# Reading an interface along a strand of acylphosphatase

How does a small protein hold on to acylphosphatase, an enzyme that splits acyl phosphates, here from Balneolales? We take one 86-residue minibinder and alter it step by step. Everything said here about structure and binding is inferred by computation; none of it has been observed in an experiment.

Target sequence: MSHIVTHLLHIYGRVQGVGFRNYVNQHANERSVTGWIRNREDGSVEVMLQGKHSDVGSVEAACRKGPPLAKVDHVDRYPVDPDVSYETFEVRD

Starting binder sequence: MKEEIKRVEKFLEELAKEAREKLDIKAETEVDEDNKEVVIILSSEKKKNLYPVLIFNFEVFLKKVEKDEKKYLEELLKKIEEIMNR

How does the starting design sit in its model? Its strand 3 runs beside the target strand that spans Lys71 to Pro79. Binder residues Val53, Ile55 and Asn57 pair through their backbones with target Arg77, Val75 and Asp73. Between them, Leu54 rests against Asp76 and Phe56 against His74. Just before the strand, Tyr51 meets Pro79 and Pro52 meets Tyr78. Helix 2 brings Val60 to Asp73. Helix 3 brings Lys79 to Asp76 as a salt bridge and to His74 as a hydrogen bond, and Ile83 to Tyr78. On strand 2, Glu37 forms a salt bridge with Arg64. One awkward spot is Arg86, close to the target's Arg40, which has the same charge.

This design is our first template. Each step changes the current template, and a variant replaces it only if predicted to bind better.

## The loop before strand 3, and its partners

Does Glu37→Pro + Pro52→Ile impair binding of this binder to the target? Yes, binding is predicted to be badly impaired, and the template stays. Glu37 had its salt bridge with Arg64, and Pro52 its contact with Tyr78; the variant settles into no reliable modelled position. Proline has no charge to offer Arg64, which may be part of the trouble, but the two changes cannot be separated.

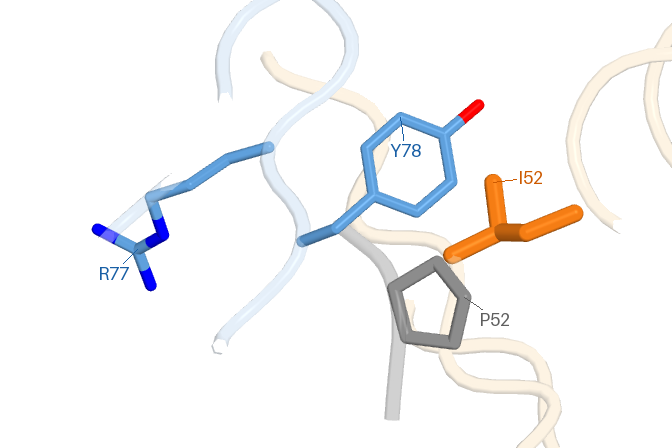
Pro52→Ile, with the old side chain in gray, the new one in orange and target residues Arg77 and Tyr78 in blue; the variant is laid onto the earlier design's pose. Throughout, dashed lines are the polar contacts of just the one model drawn; some don't hold up in repeat predictions, and the text doesn't count them.

I'd be much obliged if you could tell me whether Pro52→Gln + Asn57→Arg improves the affinity of this binder for the target. No, predicted affinity drops a long way, so the template is kept. Pro52 packed against Tyr78, and Asn57 paired with Asp73 through its backbone. No dependable pose shows what replaces those contacts. Glutamine is more polar than proline and may suit the tyrosine less well, though Arg57 arrived at the same time.

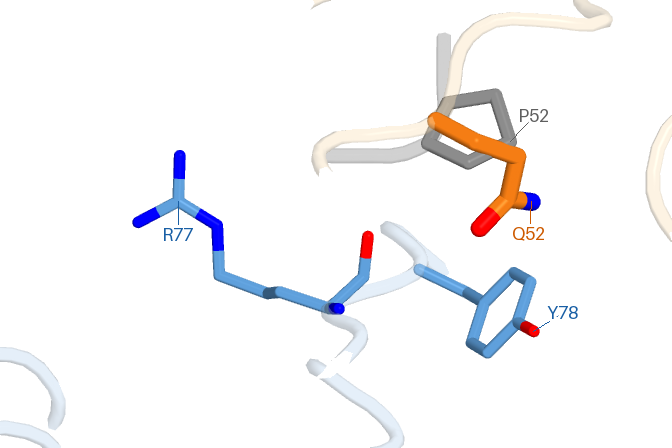
Pro52→Gln beside target residues Arg77 and Tyr78, laid onto the earlier design's pose.

If the binder carried Pro52→Asp + Lys79→Glu, would its binding to the target get stronger? No, it is expected to weaken greatly, and the template is unchanged. Lys79 was the positive partner of Asp76. Glutamate there would set negative against negative, a likely reason for the loss, though Asp52 also replaces the proline at Tyr78. The model is too unsure of this variant to show its contacts.

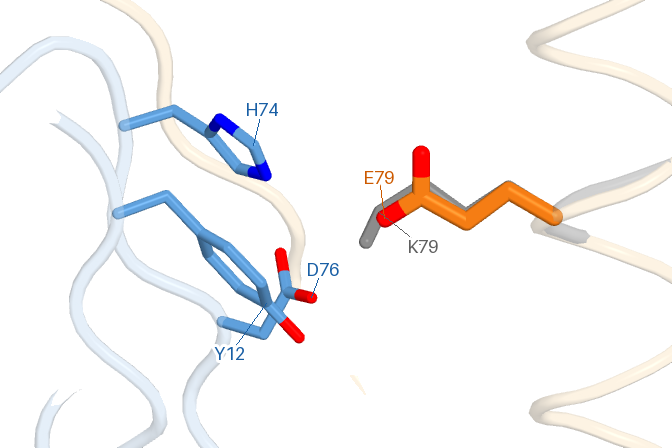
Lys79→Glu beside target residues Tyr12, His74 and Asp76, laid onto the earlier design's pose.

## Strand 3 and the helices beside it

Is Val53→Trp + Phe56→Ala tolerated without loss of affinity? No, much affinity is predicted to be lost, and the template stands. Val53 pairs with Arg77 through its backbone and also packs on it, while Phe56 covers His74. Tryptophan is far larger than valine and may not fit beside Arg77. Alanine, meanwhile, removes most of the side chain facing His74. With no trustworthy pose, the blame stays shared.

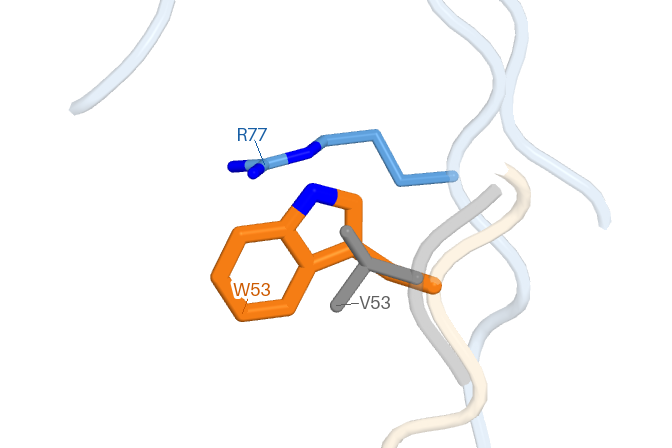
Val53→Trp beside target residue Arg77, laid onto the earlier design's pose.

What happens to affinity for the target when Ile55→Glu + Lys79→Glu is introduced into the binder? The prediction is a steep fall, so the template remains. Ile55 packed on Arg64 and paired with Val75 through its backbone. A glutamate might even attract Arg64, so charge at that position offers no easy explanation. At position 79, however, glutamate again faces Asp76, and repulsion there is the plainer suspect. The pose is too uncertain to confirm it.

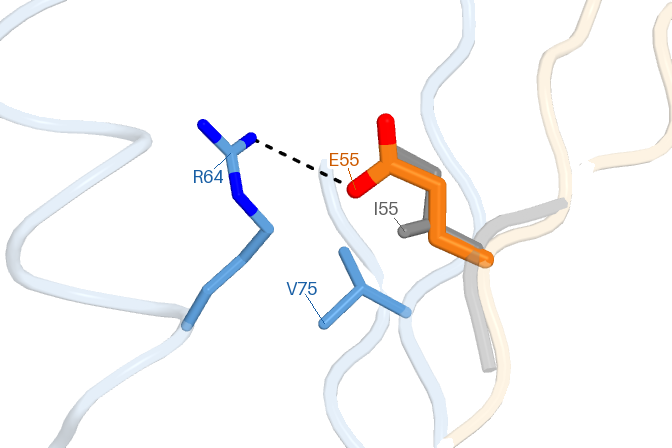
Ile55→Glu beside target residues Arg64 and Val75.

Would you expect Lys26→Glu + Val60→Glu to loosen this binder's hold on the target? Yes, the hold is predicted to loosen severely, and the template is retained. Lys26 has no steady contact with the target, whereas Val60 sits on Asp73. Glutamate at 60 would bring a second negative charge to that aspartate, which probably hurts. Once more the modelled pose is unreliable, and the pair was changed together.

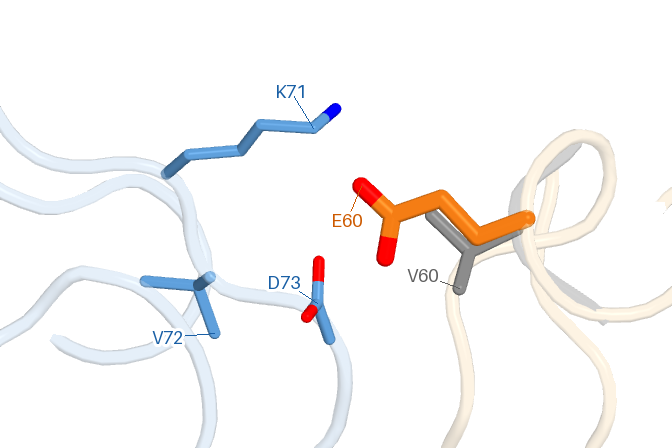
Val60→Glu beside target residues Lys71, Val72 and Asp73, laid onto the earlier design's pose.

Does Ile55→Gln + Lys79→Ile impair binding of this binder to the target? Yes, the predicted damage is large, and the template does not move. Isoleucine carries no charge, so it cannot keep the salt bridge that Lys79 made with Asp76. That may explain much of the result, but glutamine also replaces a greasy side chain next to Arg64, and no firm pose tells the two apart.

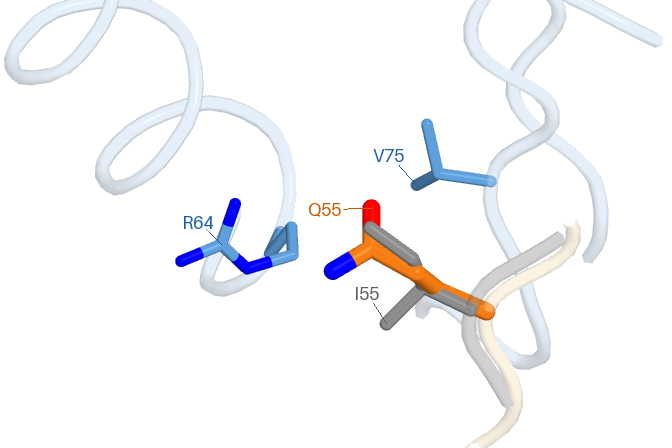
Ile55→Gln beside target residues Arg64 and Val75, laid onto the earlier design's pose.

I'd be much obliged if you could tell me whether Val53→Gln + Phe56→Thr improves the affinity of this binder for the target. No, predicted affinity is about steady, and the template is kept. Gln53 preserves both the backbone pairing with Arg77 and the packing on it. Thr56 gives up phenylalanine's packing on His74 but gains a hydrogen bond to it, and the backbone of Ile55 gains one to His74 as well. Perhaps these polar contacts make up for the lost ring.

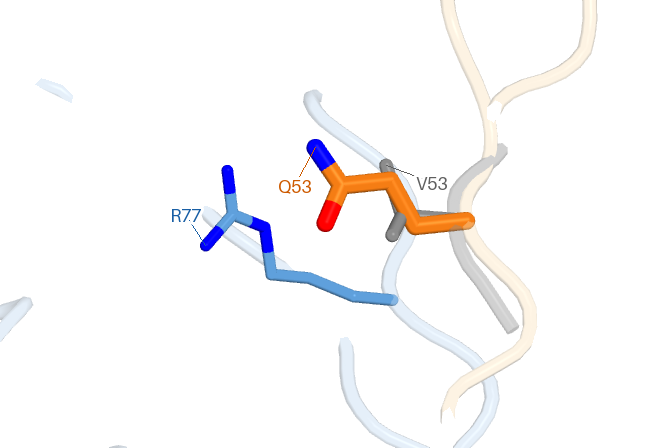
Val53→Gln beside target residue Arg77.

If the binder carried Lys6→Glu + Val60→Glu, would its binding to the target get stronger? No, it is predicted to become much weaker, leaving the template in place. Lys6, on helix 1, has no steady target contact. Val60 does, with Asp73, and the likely difficulty is again acid facing acid. The variant has no dependable pose, so this remains an inference.

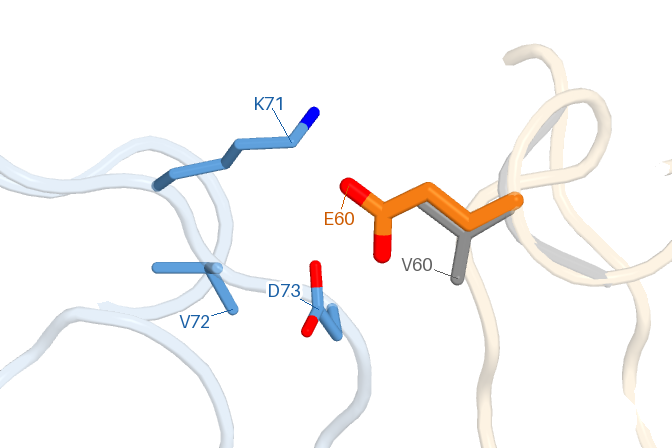
Val60→Glu beside target residues Lys71, Val72 and Asp73, laid onto the earlier design's pose.

Is Ile55→Met + Val60→Phe tolerated without loss of affinity? Yes, and predicted affinity even improves; this variant becomes the template. Met55 keeps the backbone pairing with Val75 but now packs on Val75 instead of Arg64. Phe60 still packs on Asp73, and neighboring Asn57 now does too, while Lys79 loses its hydrogen bond to His74. Phenylalanine's larger surface may help at Asp73, though Met55 could share the credit.

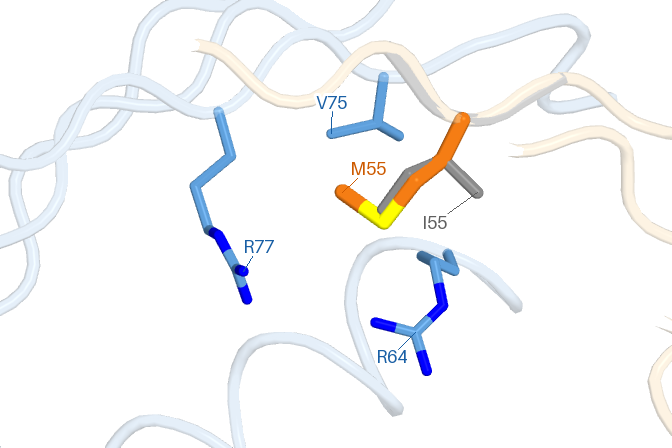
Ile55→Met beside target residues Arg64, Val75 and Arg77.

## Around Asp73 and His74

What happens to affinity for the target when Phe56→Asn + Phe60→Trp is introduced into the binder? It is predicted to fall sharply, so the template stays. Phe56 packed on His74 and Phe60 on Asp73, and neither contact can be traced in an unreliable pose. Tryptophan, larger still than phenylalanine, may overfill the space near Asp73. Asn56 could equally be at fault.

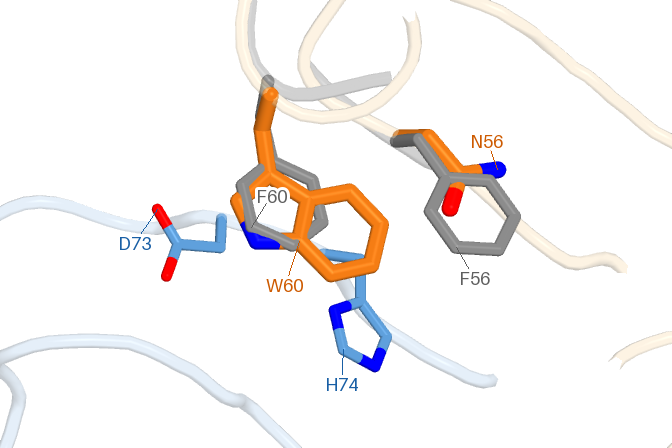
Phe60→Trp and Phe56→Asn beside target residues Asp73 and His74.

Would you expect Asn49→Pro + Asn57→Arg to loosen this binder's hold on the target? No, the prediction is that it tightens, and the new variant is now the template. Residue 49 has no steady target contact before or after. Arg57 keeps the backbone pairing with Asp73 and adds a salt bridge to it, while its side chain also hydrogen-bonds to the backbone of Val72. It packs on Lys71 too, despite their matching charges, and Pro52 loses its contact with Tyr78. The attraction to Asp73 probably outweighs these costs, although Pro49 came along with it.

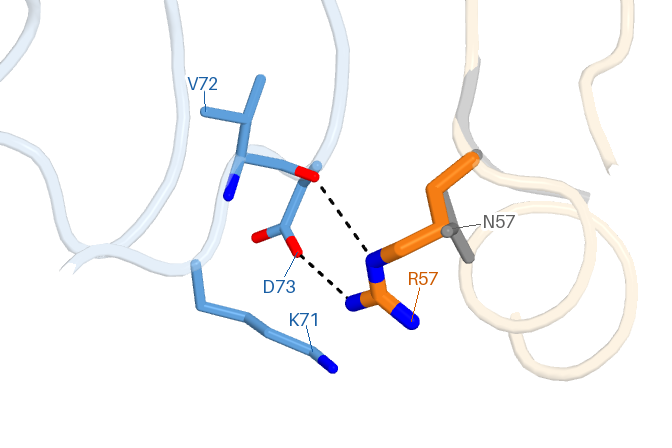
Asn57→Arg beside target residues Lys71, Val72 and Asp73.

## The loop and strand 3 again

Does Tyr51→Glu + Phe56→Pro impair binding of this binder to the target? Yes, severely, according to the prediction, and the template holds. Position 51 only grazes Arg77 and Pro79 either way, and Pro56 still packs on His74. Pro52 regains Tyr78 and Lys79 regains its hydrogen bond to His74, yet Val53 no longer packs on Arg77, nor Met55 on Arg64. Proline often disturbs strands, which may be the cause; the contacts alone do not settle it.

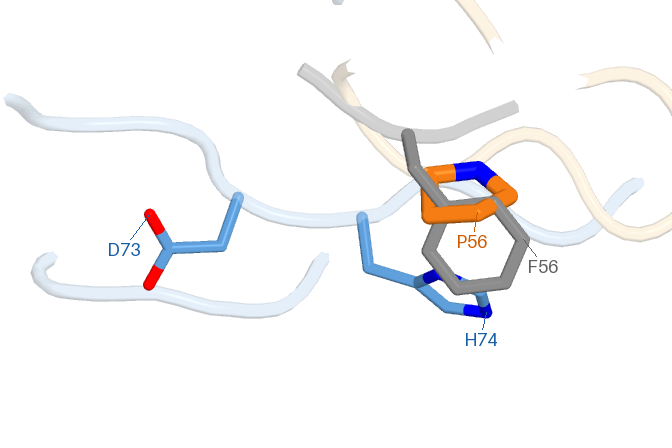
Phe56→Pro beside target residues Asp73 and His74.

I'd be much obliged if you could tell me whether Met55→Ile + Leu73→Lys improves the affinity of this binder for the target. No, predicted affinity is roughly steady, and the template is not replaced. Ile55 keeps its packing on Arg64 and its backbone pairing with Val75, but loses the packing on Val75. Pro52 regains Tyr78. Residue 73 has no steady target contact in either form. Isoleucine and methionine are both greasy and similar in size, which may be why so little changes.

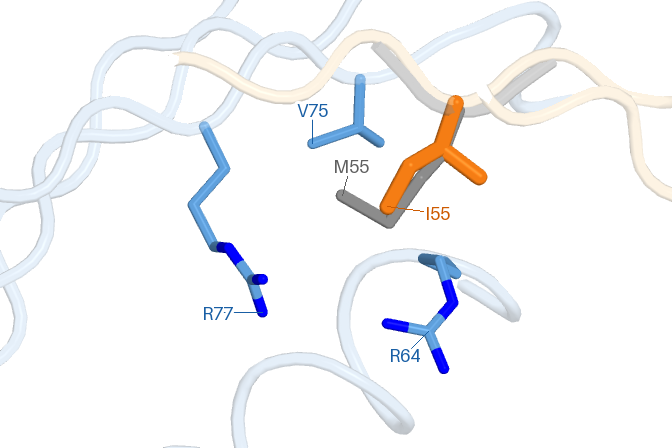
Met55→Ile beside target residues Arg64, Val75 and Arg77.

If the binder carried Leu50→Arg + Tyr51→Phe, would its binding to the target get stronger? No, it is predicted to weaken, and the template remains. Leu50 packed on Pro79, which Arg50 merely grazes. Phe51 makes the same light contacts as Tyr51, with Arg77 and Pro79. Lys48 gains a salt bridge with Asp81, but that does not rescue the prediction. Swapping a greasy side chain for a charged one beside proline is the likeliest cost.

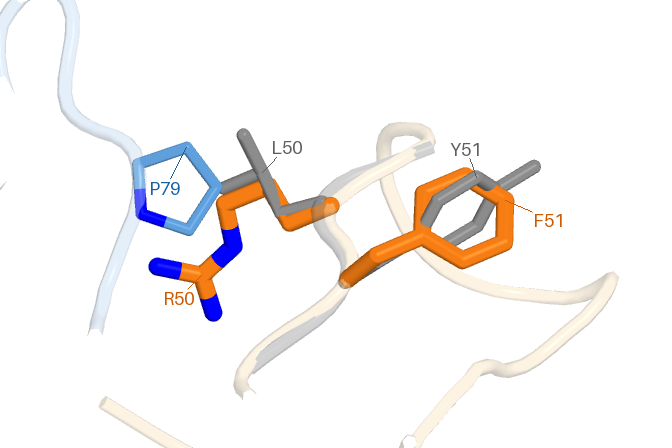
Leu50→Arg and Tyr51→Phe beside target residue Pro79.

Is Met55→Ile + Met84→Lys tolerated without loss of affinity? Yes, and affinity is even predicted to improve, so this variant becomes the template. Ile55 again trades packing on Val75 for nothing new, while keeping Arg64 and the backbone pairing. Pro52 regains Tyr78, and Ile83 loses it. Residue 84 has no steady target contact before or after. These contacts do not explain the gain. The same change at 55 made little difference alongside Lys73, so Lys84 may matter, but no variant tests it alone.

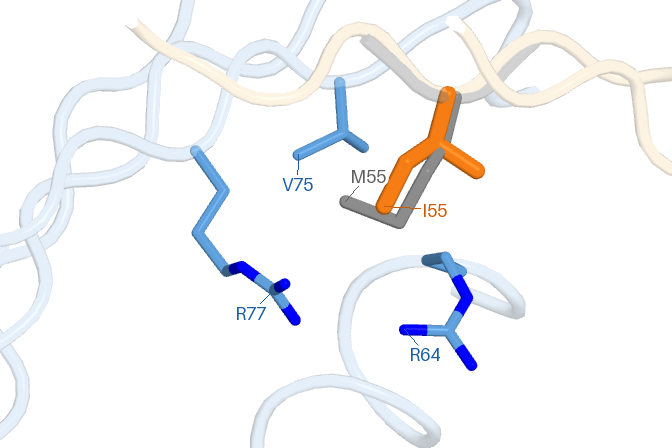
Met55→Ile beside target residues Arg64, Val75 and Arg77.

## The finished interface, and what this target wants

That last variant is the best design overall, predicted to bind far better than the start. It differs by Asn49→Pro, Asn57→Arg, Val60→Phe and Met84→Lys; position 55 is isoleucine again.

Final binder sequence: MKEEIKRVEKFLEELAKEAREKLDIKAETEVDEDNKEVVIILSSEKKKPLYPVLIFRFEFFLKKVEKDEKKYLEELLKKIEEIKNR

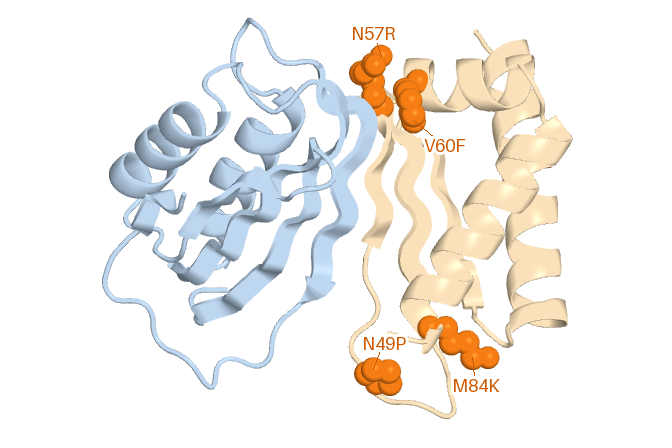
The whole final complex, with the target in pale blue, the binder in pale orange and the side chains that differ from the start as orange spheres.

So what do the predictions favor? First, a strand that pairs through its backbone with Asp73, Val75 and Arg77. At 55, a greasy side chain serves, isoleucine or methionine; the polar replacements failed, but always with a change at Lys79. At 53, valine and glutamine both seem workable, while tryptophan is doubtful. At 56, phenylalanine suits His74 and threonine may stand in, but alanine, asparagine and proline all appeared in losing pairs.

Around Asp73, the predictions favor a positive side chain at 57 and a greasy one at 60, with phenylalanine the best seen. Glutamate at 60 is best avoided, and tryptophan is a risk. Lysine at 79 suits Asp76; both replacements came with heavy predicted losses, though never alone. Glu37 is worth keeping opposite Arg64, on the evidence of a single paired change.

At the loop, leucine at 50 suits Pro79 better than arginine appears to. Proline at 52 is the cautious choice near Tyr78, since every replacement sat in a losing pair, yet its contact there came and went without deciding the outcome. The gains that came with changes at 49 and 84, away from any steady target contact, are a reminder that contacts do not explain everything.